# Mutations in a minibinder against a DUF3024 protein

The target was a DUF3024 domain-containing protein from Streptosporangiaceae.

Target sequence: METNEREQQFIHLVRLAWDLRHLGIATSVMMARGEPPLLDIAWGVRRPVRIRVIRRAHGWAFIWNPWWSRFWRRDECVWALDASSAERILPAVIA

Starting minibinder, 67 residues: QDFDDRRFRFKDVDPATLRSLVRRVLRYLRRLRAEADGASSPREASFMRRLERDYRRSVARERRRRQ

The site on the target combined a helical surface, from Glu7 to Leu23, with a strand running from Thr27 to Ala32 and a few neighbouring residues. All structures were computed rather than measured, so every effect on binding is a prediction.

## Design 1: p.Asp12Gly/p.Leu32Arg

With p.Asp12Gly/p.Leu32Arg, the binder's predicted affinity for the target rose sharply. The starting binder could not be placed reliably on the target. Now Arg32, in the binder's first helix, formed a salt bridge with target Asp19 and lay against target Arg15 despite their like charges, while loop residue Gly12 only grazed target Arg33. Either the salt bridge or a more flexible loop may have helped. This design became the current lead.

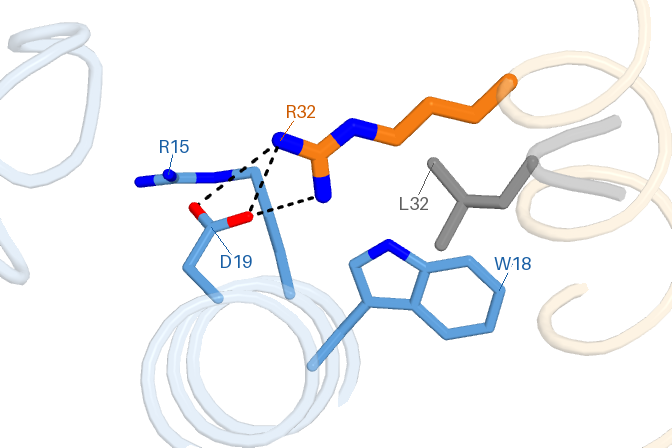
Binder p.Leu32Arg, with the old side chain in gray, the new one in orange, and target Arg15, Trp18 and Asp19 in blue. Only one of the repeated predictions is pictured each time, with dashes for its possible hydrogen bonds; only those that persist from model to model count as bonds in the text.

## Design 2: p.Val13Gln/p.Leu51Phe

The p.Val13Gln/p.Leu51Phe variant was predicted to be a weaker binder than the current lead. Binder loop residue Val13 had rested against target Met31 and Ala32; glutamine instead hydrogen-bonded to the Met31 backbone and leaned on target Arg33. In the binder's second helix, Phe51 reached target Phe10, where leucine had made no lasting contact. Elsewhere, binder Phe3 left target Thr27 and Ser28, and binder Asp4 lost its salt bridge to target Arg21, losses that may have outweighed the gains. Neither mutation was kept.

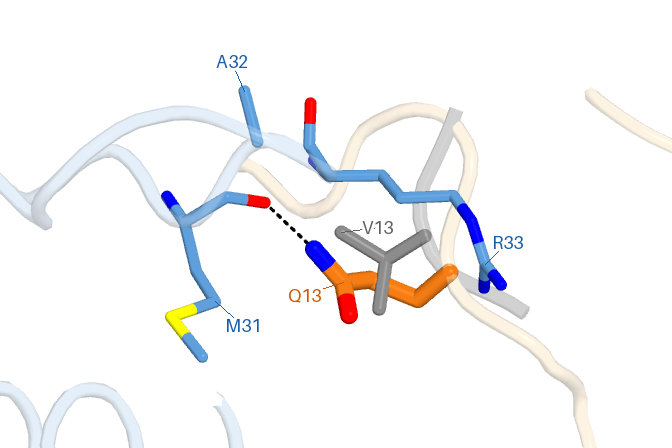
Binder p.Val13Gln with target Met31, Ala32 and Arg33.

## Design 3: p.Asp5Asn/p.Leu51Phe

Taking on p.Asp5Asn/p.Leu51Phe resulted in a large loss of predicted binding. Binder loop position 5 made no lasting contact as either residue. Phe51 again reached target Phe10, while binder Asp4 lost target Arg21 and binder Lys11 lost target Met30. Both Phe51 designs gave up the same salt bridge, suggesting that the bulkier ring shifted the binder. The pair was dropped.

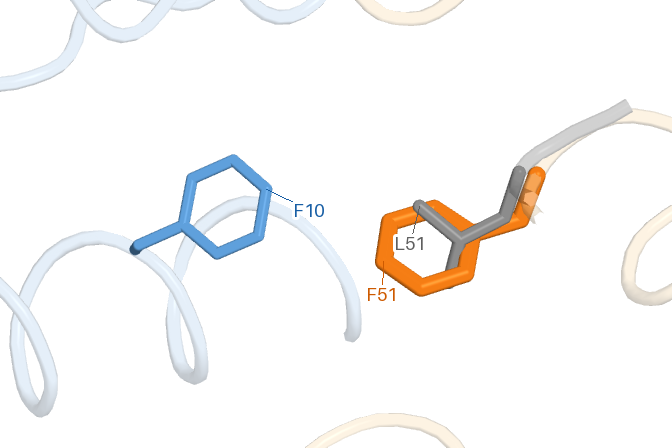
Binder p.Leu51Phe with target Phe10.

## Design 4: p.Lys11Ala/p.Val13Gln

The computed binding verdict on p.Lys11Ala/p.Val13Gln was much worsened. Lys11, on the binder's strand, had made backbone hydrogen bonds with target Met31 and Arg33 and touched Met30 and Ala32, while binder Val13 covered target Met31 and Ala32. The variant had no dependable placement and was discarded. Lost nonpolar contact was a possible cause, though neither mutation could be singled out.

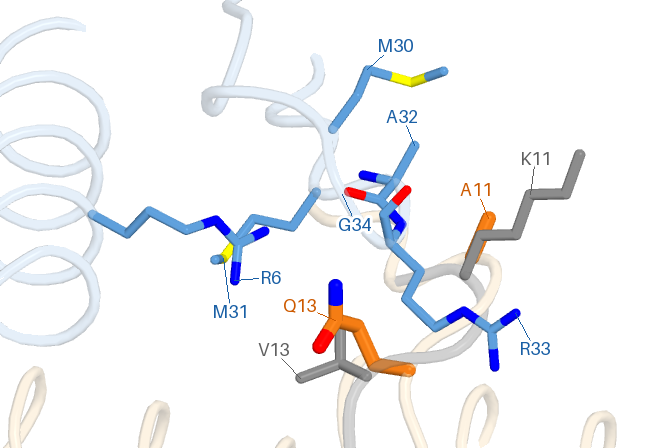
Binder p.Lys11Ala/p.Val13Gln with target Met30, Met31, Ala32 and Arg33.

## Design 5: p.Asp5Asn/p.Ser20Arg

All told, the p.Asp5Asn/p.Ser20Arg variant was predicted to bind about as well as the current lead. Position 5 stayed out of contact. In the binder's first helix, Arg20 made a salt bridge to target Glu7, which serine had not engaged, and binder Arg24 came against target Ile11. Exposed salt bridges often gain little over contact with water, which may explain the result. The lead was unchanged.

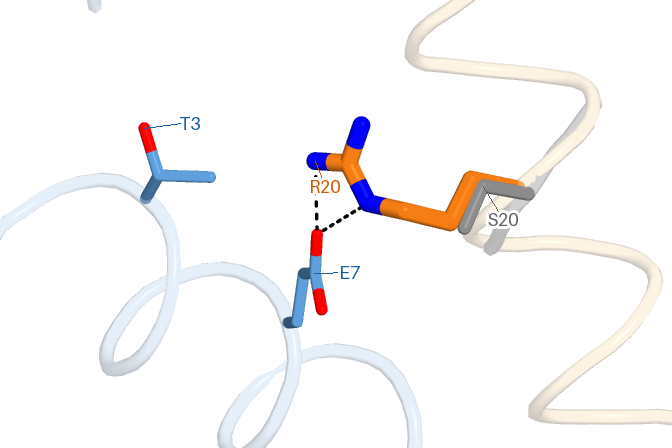
Binder p.Ser20Arg with target Thr3 and Glu7.

## Design 6: p.Val13Pro/p.Arg43Glu

With p.Val13Pro/p.Arg43Glu, predicted affinity fell steeply. Binder Val13 had touched target Met31 and Ala32, and Arg43, in the binder's second helix, had lain against target His22 and hydrogen-bonded to its backbone. No convincing complex emerged for the variant. Proline may have distorted the loop, and a glutamate side chain cannot replace arginine as a hydrogen-bond donor. Both mutations were set aside.

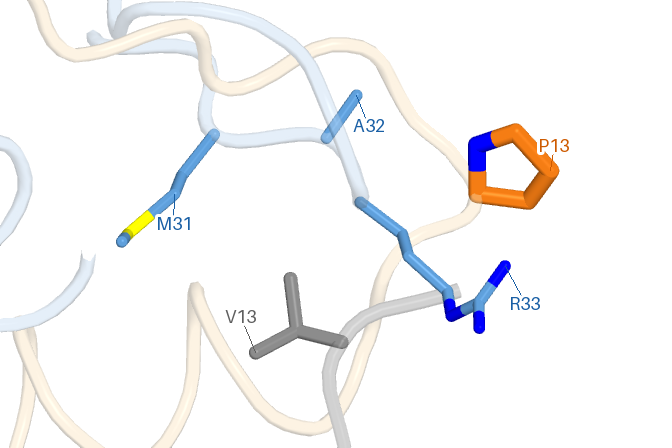
Binder p.Val13Pro, overlaid on the earlier design's pose, with target Met31, Ala32 and Arg33.

## Design 7: p.Glu44Gly

The p.Glu44Gly variant was modelled as a stronger binder than the current lead. Glu44, in the binder's second helix, had pressed against target Trp18 and His22. Glycine only brushed them, and binder Arg33 now settled against Trp18. Removing a charged side chain from this aromatic patch may have allowed a better fit around the tryptophan. The design became the current lead, adding Gly44 to Gly12 and Arg32.

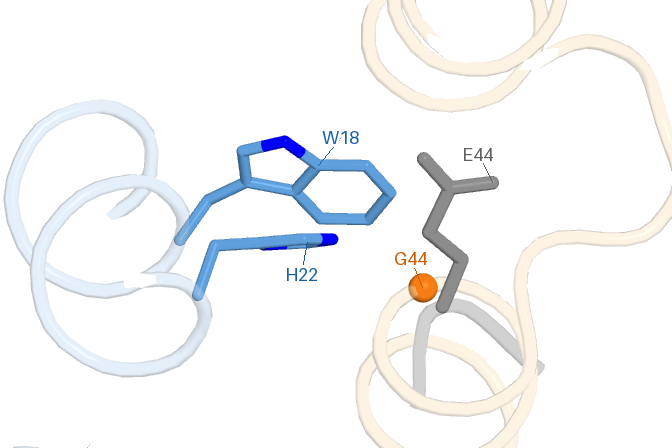
Binder p.Glu44Gly with target Trp18 and His22.

## Design 8: p.Leu21Pro

When the binder took on p.Leu21Pro, the result was a large loss of computed binding. Leu21, in the binder's first helix, had nestled among target Glu7, Phe10, Ile11 and Met31, spanning the helical and strand parts of the site. The proline variant could not be positioned with confidence and was rejected. Proline lacks both leucine's reach and a backbone amide hydrogen, so it probably disrupted the hydrophobic cluster and the helix together.

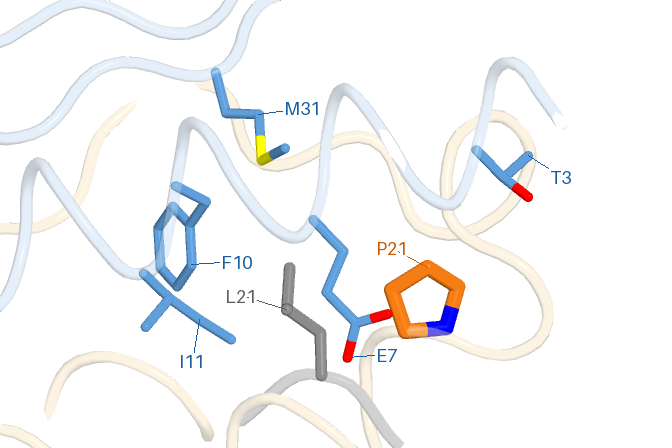
Binder p.Leu21Pro with target Glu7, Phe10, Ile11 and Met31.

## Design 9: p.Arg7Leu/p.Arg43Tyr

For p.Arg7Leu/p.Arg43Tyr, the verdict was much poorer predicted binding. In the binder loop, Leu7 removed a like-charge pairing with target Arg21, still touched that residue, added target Trp18 and kept the backbone bond to target Val29. Binder Tyr43 traded arginine's contacts with target His22 for a hydrogen bond to target Asp19. Binder Phe8 and Val25 gained contacts, but binder Phe3 and Asp4 lost their bonds to target Arg21, and Phe3 left target Pro48. The hold around Arg21 and His22 may have mattered more than the additions. Neither mutation was retained.

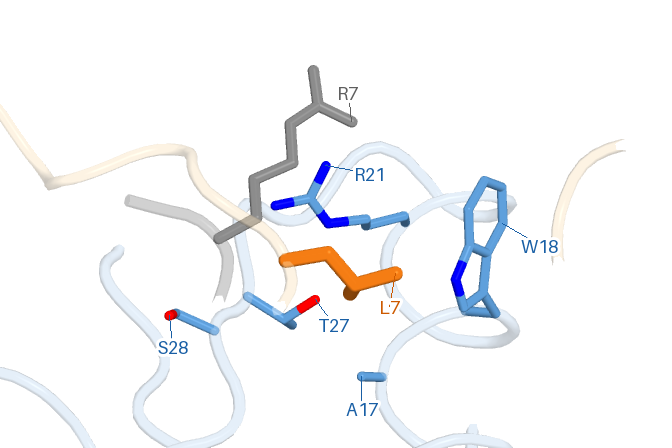
Binder p.Arg7Leu with target Ala17, Trp18, Arg21, Thr27 and Ser28.

## Design 10: p.Phe10Met

Overall, the p.Phe10Met variant was expected to bind far more weakly. Phe10 on the binder's strand had sat against the target's own Phe10 and Met31. With methionine, no reliable binding arrangement was found, and the mutation was dropped. Since methionine is also hydrophobic, the size and flat shape of the ring probably mattered.

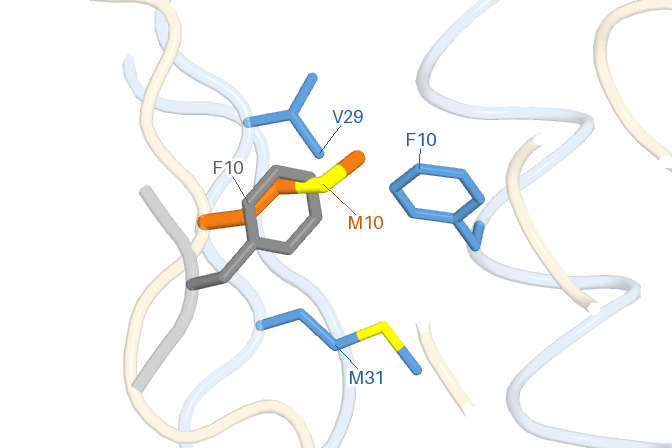
Binder p.Phe10Met with target Phe10, Val29 and Met31.

## Design 11: p.Asp5Asn/p.Gly38Leu

With p.Asp5Asn/p.Gly38Leu, computed affinity fell. Neither binder loop position made lasting contact before or after, so the contacts did not explain the result. Glycine permits backbone turns that leucine disfavours, making an effect on the binder's own shape possible. The current lead stood.

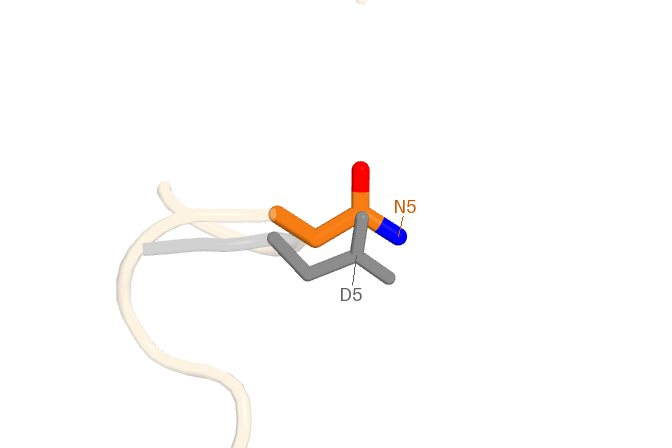
Binder p.Asp5Asn, with no target residue near enough to draw.

## Design 12: p.Asp5Asn

The p.Asp5Asn variant was essentially no different from the current lead in predicted binding. Neither side chain engaged the target, and the mutation was not kept. Its neutrality alone pointed to p.Leu51Phe and p.Gly38Leu as the likelier causes of the losses in designs 3 and 11.

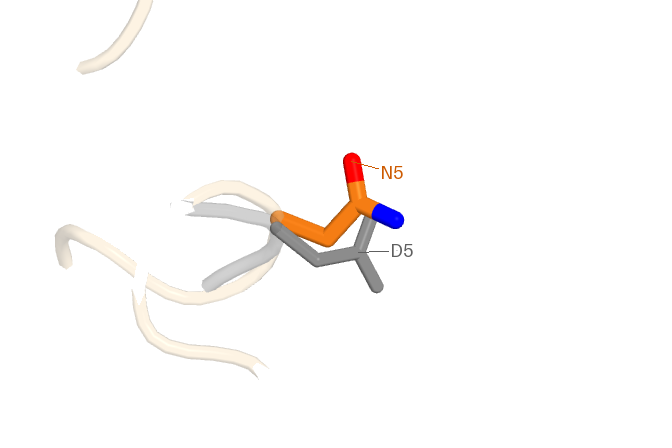
Binder p.Asp5Asn, with no target residue within drawing range.

## Design 13: p.Asp4Glu/p.Ala45Arg

Giving the binder p.Asp4Glu/p.Ala45Arg produced no appreciable change in modelled binding. Glu4 in the binder loop preserved the salt bridge to target Arg21, suggesting that either acid could serve. Position 45, in the binder's second helix, had no persistent target contact as alanine or arginine. Neither mutation was adopted.

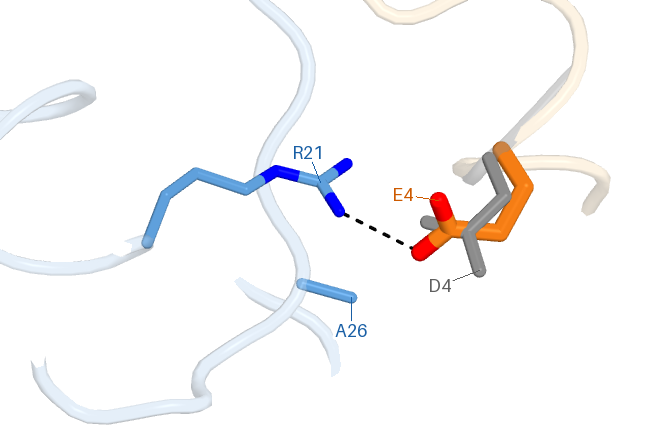
Binder p.Asp4Glu with target Arg21 and Ala26.

## Design 14: p.Arg6Gln

The predicted binding verdict on p.Arg6Gln was steady. Binder loop residue Arg6 had hydrogen-bonded through its backbone to target Ser28; glutamine instead bonded to the backbone and side chain of target Thr27. Binder Arg7 gained a backbone bond to Thr27, while binder Phe3 lost contacts with target Arg21, Ala26 and Thr27. The loop appeared to make an even exchange, and the lead stayed as it was.

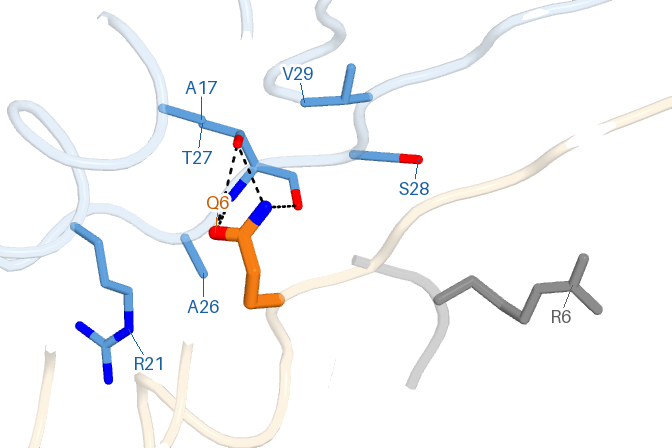
Binder p.Arg6Gln, with the old binder overlaid on the new pose, beside target Arg21, Ala26, Thr27 and Ser28.

## Design 15: p.Arg7Ala/p.Phe8Asp

All told, the p.Arg7Ala/p.Phe8Asp variant was predicted to bind far more weakly. Binder Arg7 had lain along target Arg21 and made a backbone bond with target Val29, which binder Phe8 touched from the strand. The variant lacked a credible placement and was discarded. Alanine shortened one side chain, while aspartate, a poor strand former, put charge at a hydrophobic contact; either could have been responsible.

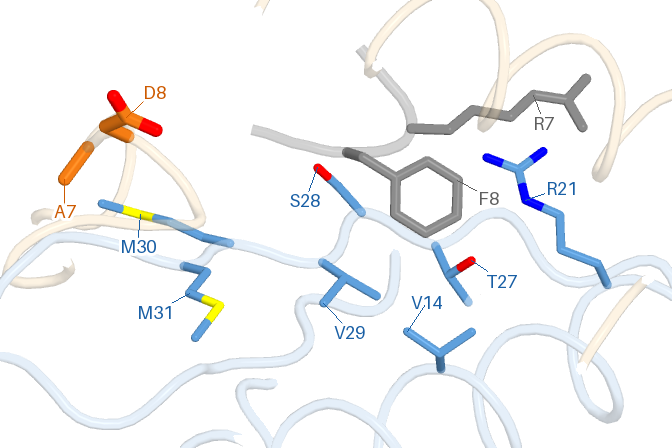
Binder p.Arg7Ala/p.Phe8Asp, overlaid on the earlier design's pose, with target Arg21, Ser28, Val29 and Met30.

## Design 16: p.Arg6Gln/p.Lys11Ala

With p.Arg6Gln/p.Lys11Ala, predicted affinity stayed about where it was. Binder Gln6 again engaged target Thr27 as binder Phe3 lost contacts. Binder Ala11 retained lysine's backbone bonds to target Met31 and Arg33 and its contact with Ala32. Position 11 thus seemed to work mainly through its backbone, making p.Val13Gln, or the combination, the likelier problem in design 4, although that design came from an earlier lead. Neither mutation was carried forward.

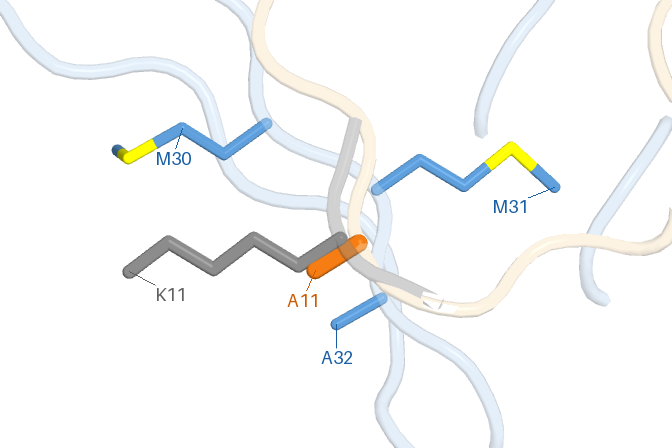
Binder p.Lys11Ala with target Met30, Met31 and Ala32.

## Final design: p.Asp12Gly/p.Leu32Arg/p.Glu44Gly

Design 7 was the best overall, with a confidently modelled interface and far better predicted binding than the start.

Final sequence: QDFDDRRFRFKGVDPATLRSLVRRVLRYLRRRRAEADGASSPRGASFMRRLERDYRRSVARERRRRQ

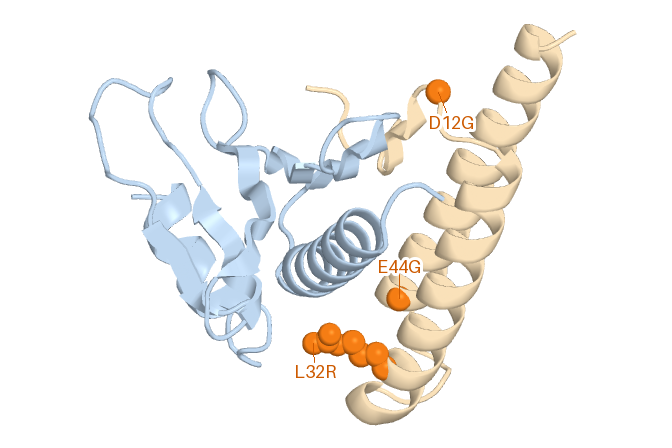
The final complex, with the target in pale blue, the binder in pale orange and p.Asp12Gly/p.Leu32Arg/p.Glu44Gly as orange spheres.

## What the target wanted from a binder

The predictions favoured a binder whose backbone at positions 7, 9 and 11 paired with target Val29, Met31 and Arg33. Hydrophobic side chains surrounded this pairing: an aromatic ring at binder position 10 and a helical leucine at 21, both against target Phe10 and Met31. Binder Phe8 and Val13 also appeared useful, though they were changed only in pairs. Binder Phe3, Val25, Leu29 and Phe47 supplied further nonpolar contacts but were never varied.

Around that core, the favoured design paired an acid at binder position 4 with target Arg21, binder Arg32 with target Asp19, and binder Arg43 with target His22. It carried glycine at 12, and glycine was preferred to glutamate at 44, beside target Trp18. Binder positions 5, 6, 11, 20 and 45 each tolerated a substitution.

The predictions argued against proline at binder position 21 and methionine at 10 and, less directly, against phenylalanine at 51, leucine at 38, and replacing Arg7, Phe8, Val13 or Arg43. Added contacts did not by themselves improve predicted binding, and every design that lost the salt bridge to target Arg21 fared worse.